# Side-chain preferences of a minibinder against a Deinococcus family 43 glycoside hydrolase

The target was a family 43 glycoside hydrolase from Deinococcus, or possibly one domain of it: MKTFTLDQGAPLPLNLSAEDLPDPTVLVEPGAYYVYATNNARANVPVIASSDLHTFTFVGDALPTLPAWASAGFTWAPEVIRIGEEYVLYFTARLADSPWQVIGTATASHPEGPFEAQDAPLICMLDLGGAIDPDVLTTDTGERYLYWKNDGNAAHLPTRLWGALLTPDGLGLASEPVELLSASEPWERELVEAPQVIEDNGTFHLLYSCADFGNETYAVGHAHGEGPLGPFVKTIDAPLLASSDVMAGPGHSHAFRDARGQWRLAYHAWSVGAVGYPLGRRTLQFSSLHLTGRMAQVI

The starting design was a helical minibinder of 71 residues: MTEKQKEIVEAFKQRLEEVAETPEDALEQLKWMHTKLMFISSRHFPPEERGEAHKVLKKELYKAALEFISR

This is the structural model for those sequences.
């Protein structure tokens, strides 16, 4: 069993299964953090675990068997939540015999899986280029909302962020999709993706990624609203998180509360000087997230 | 191969020299490259060249990994 320690802004050590961990999401459990990411050489949904967010162990593949509707090699951007005694995985995958990415669901009795996928996708949006990047909010009143991006850039169409109420079991939509956000700022470069909505003291914060995930322009933006489906208003004229002296193109962030109840932000970034494939890797990073009223700041 | 295709294959060979300690490491690096090949092709080649570039790179990366293993 291989372990490794994170060093923010630097390439991961020679642990080939953890070397590239893009699109990370964090499930917080008693005494453990589970991080899920986009597929790699060993797993459709690679899982690593930690008790302290500093030393990690490679756990395995949360989704070892793809559903018949999904082609192998294109499993992206997972989200895992707990509902009662079960866990629900939301994942992006390639609809078989097509170029389109769609969103599916799977269930398990353990955070590590194995998750068993439903026999049909949850969200397709094929007329809008497909759908990717699922994320779920459980509100303070216990309702759950799914957020995603239509993959418009895959079809030379605009990208938008969407949200909808989930059914109580998390396996269906209980409302029509609502458009939440589009690109409007120069630094977003006409693309928004990877939405997450979090609730803090009655304010709903929409974090989203923008620009080109493959280079240093990738960044995280912030908007706020008074409800889980907005309307959302962009908060500042600049990215919440962007390239710096220590990392390039940070994004696809996932905010979570750590074991002490403090807001943290997981995301991937390229190392400075090694941006883009084939030489670069998107490494797992953690920062603190401070929420004050309608504002956010990454520390 | 085009010059860009050669650069990509040489970058992969250099990566193997830096990180692969076993044949299994080299094969894992190859599998990872194949997983990212659509992205690499779209980033480095215009649309009309992507299909051919993908095909050529898949083959040449495989050859490079086997050559490394056979040393």
């Amino acid at each position: 069993m291989k372990t490794f320690t994170l060093d923010q802004g630097a390439p991961l050590p020679l642990n080939l299964s953890a070397e590239d961990l893009p699109d990370p999401t964090v499930l917080v459990e008693p005494g453990a953090y589970y991080v899920y990411a986009t597929n790699n050489a060993r797993a459709n949904v690679p899982v690593i675990a930690s008790s302290d967010l500093h030393t990690f162990t490679f756990v395995g593949d949360a989704l070892p068997t793809l559903p018949a509707w999904a082609s192998a090699g294109f499993t992206w951007a997972p989200e895992v939540i707990r509902i009662g005694e079960e866990y629900v995985l939301y994942f992006t995958a390639r609809l078989a015999d097509s170029p389109w990415q769609v969103i599916g669901t799977a269930t398990a009795s353990h955070p590590e899986g194995p998750f068993e996928a439903q026999d049909a996708p949850l969200i397709c949006m094929l007329d809008l280029g497909g759908a990717i990047d699922p994320d779920v909010l459980t509100t303070d009143t216990g309702e759950r909302y799914l957020y995603w991006k239509n993959d418009g850039n895959a079809a030379h169409l605009p990208t938008r962020l969407w949200g909808a109420l989930l059914t109580p079991d998390g396996l269906g939509l209980a409302s029509e999709p609502v458009e939440l956000l589009s690109a409007s700022e120069p630094w977003e470069r006409e693309l928004v993706e990877a939405p997450q909505v979090i609730e803090d003291n009655g304010t709903f914060h929409l974090l989203y990624s923008c620009a080109d995930f493959g280079n240093e322009t990738y960044a995280v933006g912030h908007a706020h609203g008074e409800g889980p489906l907005g309307p959302f208003v962009k908060t500042i004229d600049a990215p919440l998180l962007a390239s710096s002296d220590v990392m390039a193109g940070p994004g696809h962030s996932h905010a979570f509360r750590d074991a002490r109840g403090q807001w943290r932000l997981a995301y991937h970034a390229w190392s400075v000087g090694a941006v883009g494939y084939p030489l670069g890797r998107r490494t797992l990073q953690f920062s603190s997230l401070h929420l004050t009223g309608r504002m956010a700041q990454v520390i | 191969m085009t010059e860009k295709q050669k650069e990509i294959v040489e970058a992969f060979k250099q990566r193997l020299e830096e990180v692969a300690e076993t044949p299994e490491d080299a094969l894992e690096q190859l599998k990872w490259m194949h997983t990212k090949l659509m992205f690499i092709s779209s980033r480095h080649f215009p649309p009309e060249e992507r299909g051919e570039a993908h095909k050529v790179l898949k083959k040449e990366l495989y050859k490079a990994a086997l050559e490394f293993i056979s040393r």

The site consisted mostly of target loops, where the rings of F213, Y277 and P278 lay among charged residues such as D20, R42, D212 and R281. The binder initially engaged it mainly through helix 2. All structures and binding outcomes were computed, and none was checked by experiment. Each mutant was compared with the parent sequence, meaning the best design up to that point.

## 1. K36Y

With K36Y, the predicted association with the target deteriorated. On binder helix 2, K36 had formed a salt bridge with target D20 and rested against Y277, despite the nearby positive charge of target R282. The mutant could not be placed reliably, so lost charge pairing and added bulk were only plausible causes. Lysine was retained.

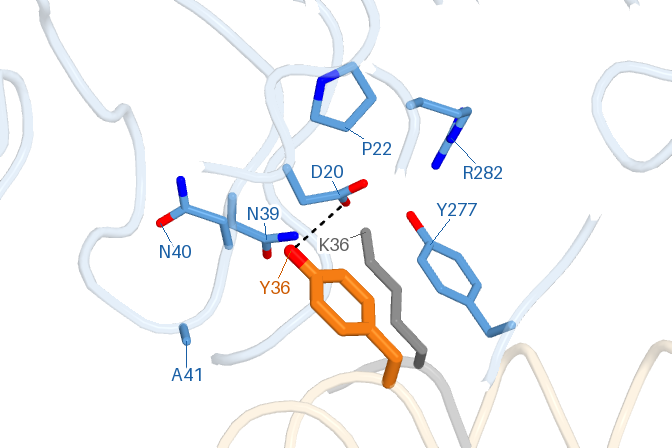
K36Y near target D20, Y277 and R282, with the old side chain gray, the new one orange and target residues blue. These views use one predicted model apiece and draw its polar contacts as dashes; the discussion ignores those that don't recur across predictions.

## 2. Q29L

After Q29L, predicted affinity held. This helix 2 position exchanged a hydrogen bond to target R281 for nonpolar contact with target L16, while binder W32 gained a hydrogen bond to target D20. The gains apparently offset the loss, and the parent sequence stood.

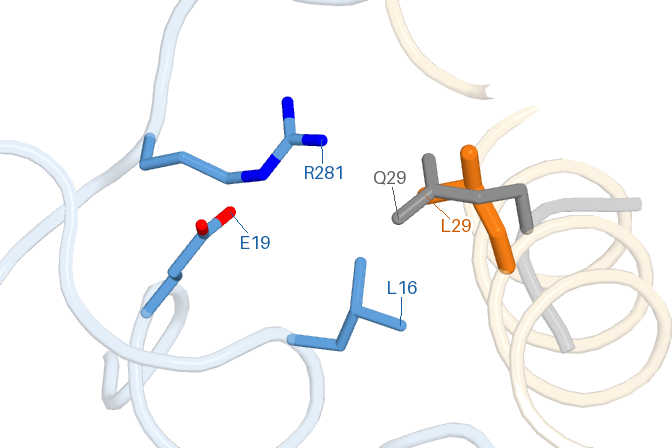
Q29L beside target L16, E19 and R281.

## 3. M33F

As a result of M33F, computed affinity toward the target was neither gained nor lost. Both side chains reached target P278 from helix 2, suggesting that the proline accepted either nonpolar partner. Binder F39 also traded target Y277 for W76. The mutation was not kept.

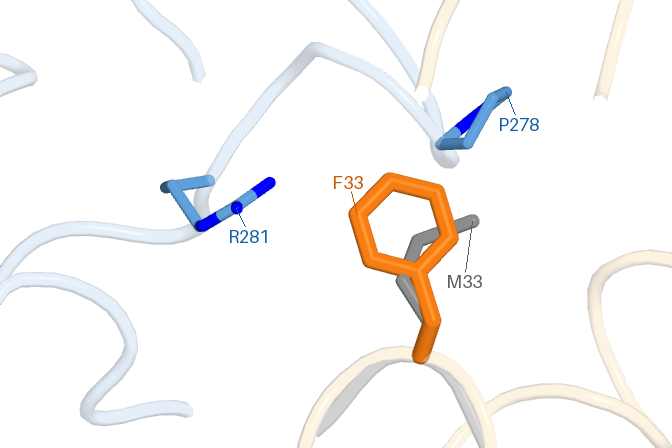
M33F beside target P278 and R281.

## 4. E28I

In models of the complex, the E28I mutant bound about as favorably as the parent sequence. Glutamate on helix 2 had formed a salt bridge with target R42, whereas isoleucine only grazed A41 and R42. Binder Q29 also lost its hydrogen bond to target R281, so neither polar interaction appeared essential. The parent sequence was unchanged.

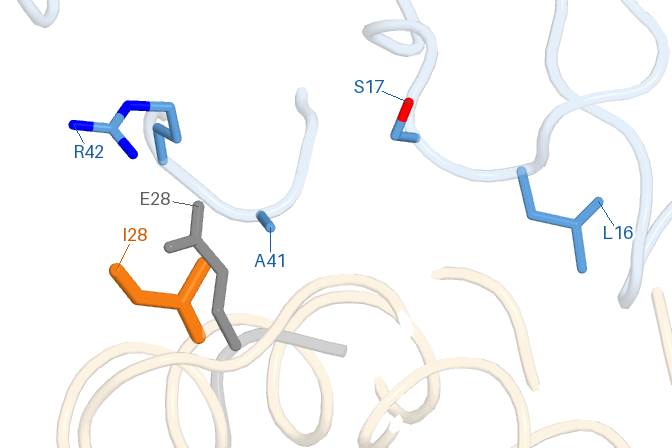
E28I near target L16, A41 and R42.

## 5. I8V and K36D

With I8V and K36D, the predicted association deteriorated sharply, and both were discarded. On helix 1, I8 had only brushed target P278. No dependable binding geometry emerged for the mutant. Aspartate at binder position 36 might have repelled target D20, the lysine's former partner, but the two effects could not be separated.

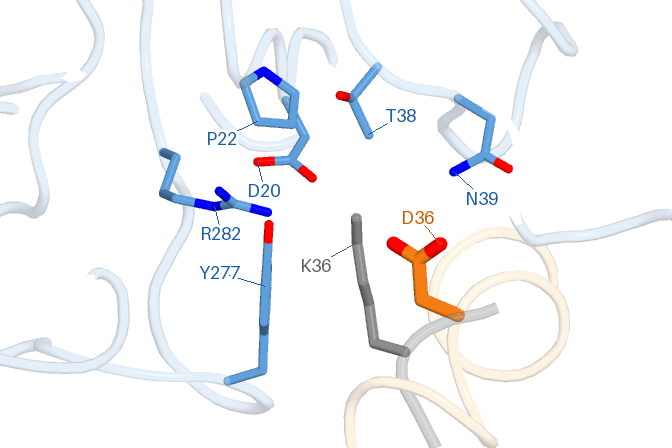
K36D near target D20, Y277 and R282.

## 6. W32F

Following W32F, modelled affinity held. The smaller ring on helix 2 still met target D20, Y277 and R281, apparently an adequate substitute for the indole. Elsewhere, binder A11 gained contact with target P278 as binder I40 lost it, and binder R15 gained a hydrogen bond to the target L279 backbone. Tryptophan stayed in the parent sequence.

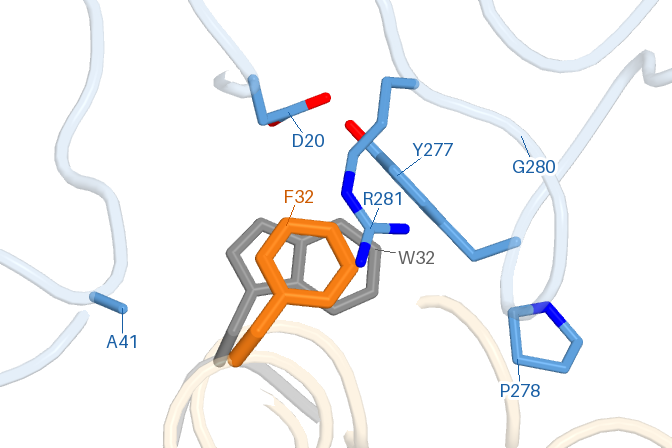
W32F among target D20, Y277 and R281.

## 7. F39E

As a result of F39E, a large amount of predicted affinity was gained. Phenylalanine on helix 2 had lain against target F213, G214 and Y277, whereas glutamate kept only F213. The binder shifted, bringing its helix 1 residues A11 and F12 onto target P278, and its Q14 onto target L279.

Because glutamate formed no salt bridge, the benefit probably came from this repositioning: removing a bulky ring may have let helix 1 settle against the target. The mutant became the parent sequence.

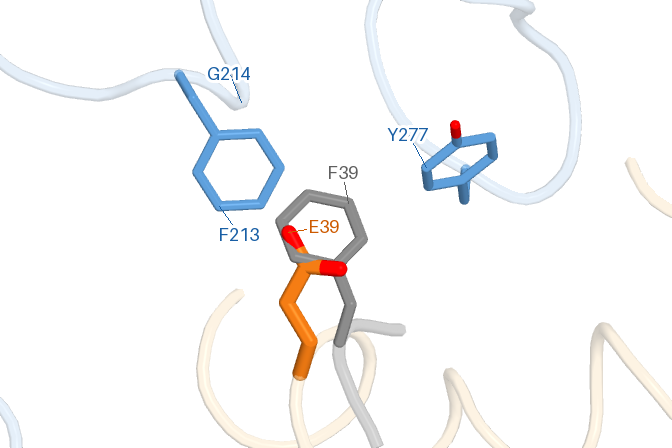
F39E beside target F213, G214 and Y277.

## 8. E28G

In the modelled complex, the E28G mutant bound more favorably than the parent sequence and replaced it. Glycine gave up the salt bridge with target R42 and scarcely reached A41, but neighboring binder Q29 now rested on that alanine. Since isoleucine had removed the same bridge without benefit, albeit in an earlier background, the gain may have reflected extra room more than lost charge.

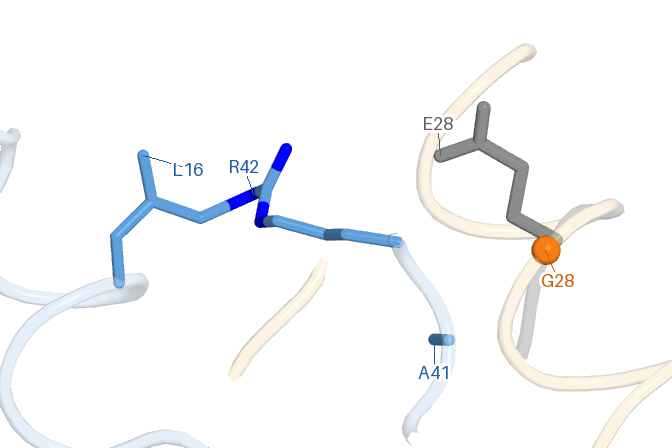
E28G near target L16, A41 and R42.

## 9. A11V

With A11V, the computed association weakened. Valine touched target P278 and L279 as alanine had, but its helix 1 neighbors were disturbed. Binder F12 left P278, and binder R15 lost both a salt bridge with target D20 and a hydrogen bond to the P278 backbone. The branched side chain probably crowded a close fit, and alanine was retained.

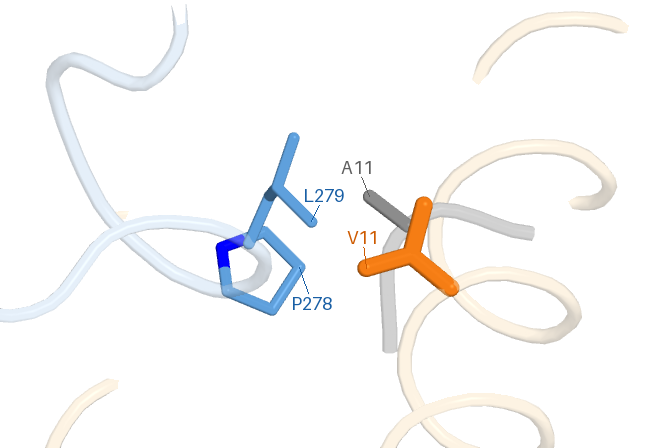
A11V beside target P278 and L279.

## 10. A11I and W32V

As a result of A11I and W32V, predicted affinity fell steeply. Binder A11 had fitted against target P278 and L279, while binder W32 had contacted target D20, N40, A41 and Y277 and hydrogen-bonded to the N39 backbone. The mutant's placement was too uncertain to assign contacts. Crowding at position 11, loss of the ring at 32, or both could have been responsible, and neither mutation was kept.

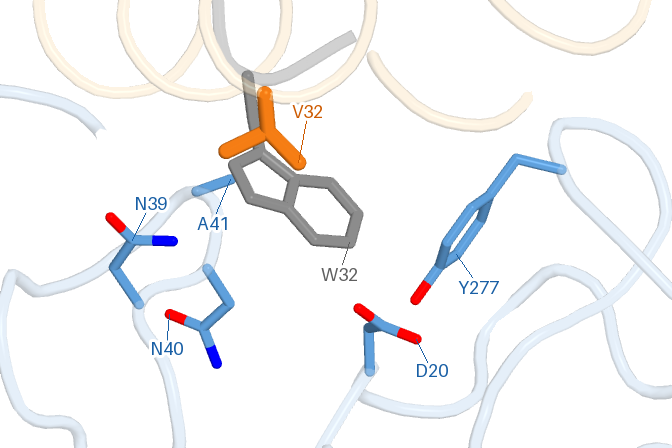
W32V among target D20, N39, N40, A41 and Y277.

## 11. F12E

Through F12E, much of the expected affinity toward the target was lost. Phenylalanine on helix 1 had covered target P278, but glutamate found no lasting partner. The binder moved, its A11 leaving P278 and its R15 parting from target D20. Aromatic rings pair well with proline, and a carboxylate presumably could not provide that support. The mutation was rejected.

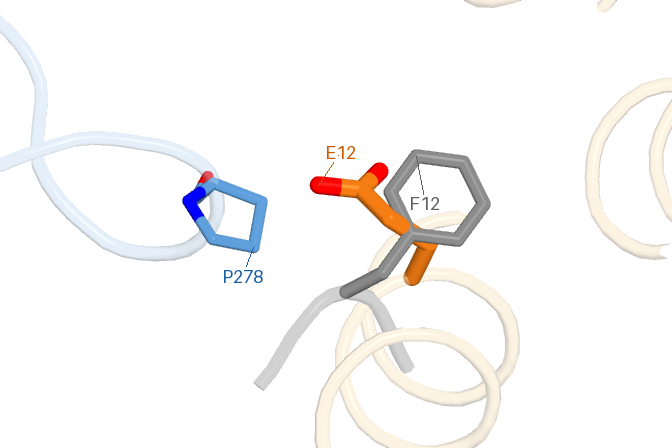
F12E beside target P278.

## 12. W32F

In the computed complex, the W32F mutant bound more favorably than the parent sequence and was carried forward. Phenylalanine preserved the contacts with target D20, N40, A41 and Y277 but lost the hydrogen bond to the N39 backbone, so contacts alone did not explain the gain. The same mutation had been neutral in mutant 6, suggesting that the smaller ring suited the arrangement reached after F39E and E28G.

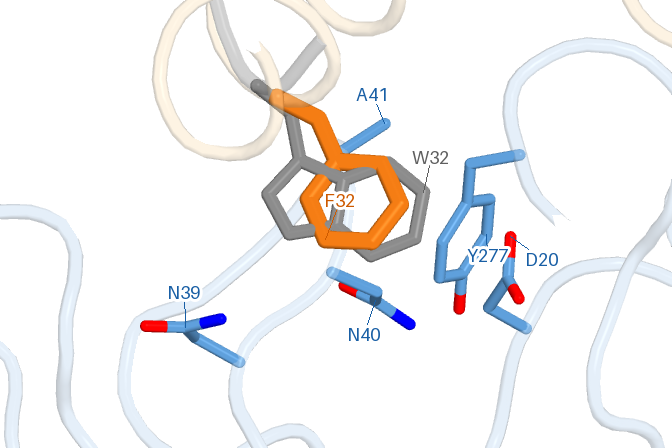
W32F among target D20, N39, N40, A41 and Y277.

## 13. L61F

With L61F, the modelled association deteriorated greatly. Neither side chain at this helix 3 position made sustained contact with the target. The binder nevertheless shifted, its A11 losing target L279 and its R15 losing target D20 and Y277. The larger residue may have acted indirectly, by altering packing between the binder's helices. The parent sequence stood.

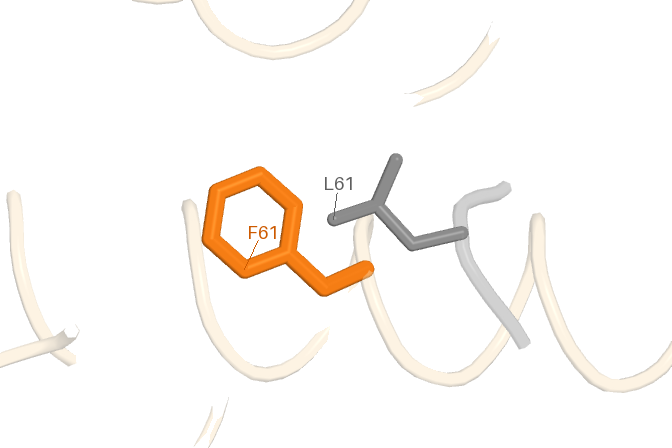
L61F, with no target residue near enough to be drawn.

## 14. D25E and L61F

As a result of D25E and L61F, predicted affinity increased, and both entered the parent sequence. The longer acid on helix 2 maintained the salt bridge with target R42, and binder F61 now reached target P278. Binder E21 lost a salt bridge with target K2, and binder Q29 a hydrogen bond to target E19.

The contrast with L61F alone suggested that glutamate's extra reach permitted an orientation that accommodated the ring. D25E was never examined alone, so its independent value remained unknown.

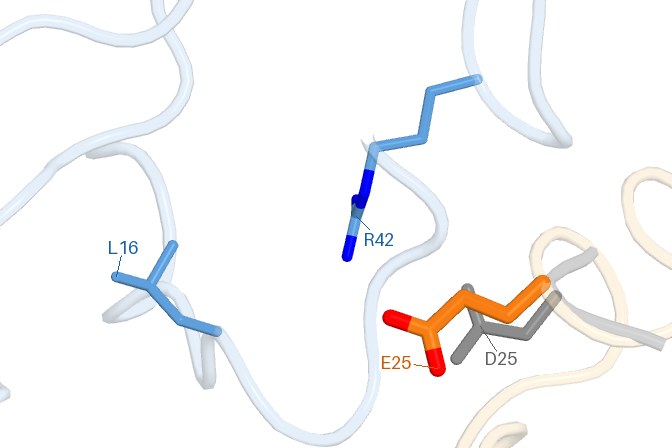
D25E near target L16 and R42.

## 15. F32W

As a result of F32W, computed affinity toward the target declined. Tryptophan kept the same packing partners and restored the hydrogen bond to the target N39 backbone, while binder E25 gained a salt bridge with target K2. These added contacts did not account for the loss, but the result agreed with mutant 12, and phenylalanine was retained.

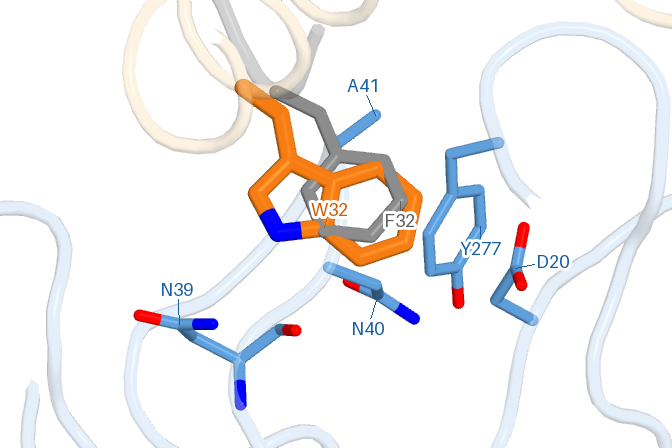
F32W among target D20, N39, N40, A41 and Y277.

## What the predictions favored

The best design carried D25E, E28G, W32F, F39E and L61F. Its interface was modelled with confidence, and it was predicted to bind far better than the starting design.

Its sequence was: MTEKQKEIVEAFKQRLEEVAETPEEALGQLKFMHTKLMEISSRHFPPEERGEAHKVLKKEFYKAALEFISR

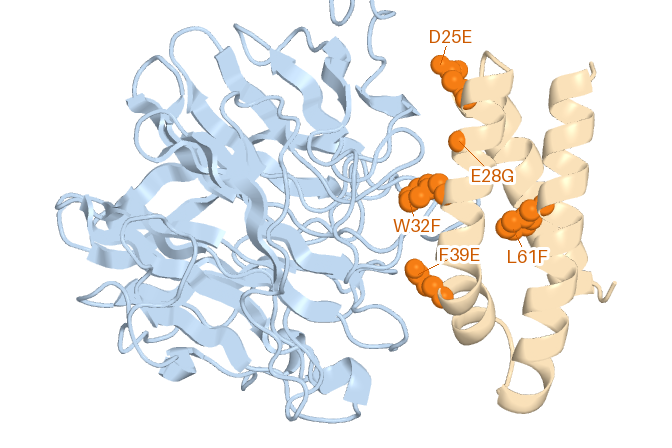
The whole final complex, with the target pale blue, the binder pale orange and side chains differing from the start as orange spheres.

The predictions favored a largely nonpolar surface around target Y277, P278 and L279. Binder I8, A11, F12, M33 and F61 surrounded the proline, while binder F32, M33, K36 and I40 met the tyrosine. Position 11 did best small and position 12 aromatic, and in the later backgrounds position 32 preferred phenylalanine to tryptophan. Glycine at 28 and glutamate at 39 were favored although each gave up contacts of its own.

Salt bridges bordered this surface, pairing binder R15, E18, E25 and R43 with target D20, R281, R42 and D212, respectively. Binder R15 was never mutated, but its bridge disappeared in three mutants with weaker predicted binding, suggesting that it was worth preserving.

The predictions disfavored branched residues at binder position 11, glutamate at 12, tyrosine in place of K36, and F61 without E25. Aspartate at 36 and valine at 32 were also suspect, although each appeared only in a double mutant.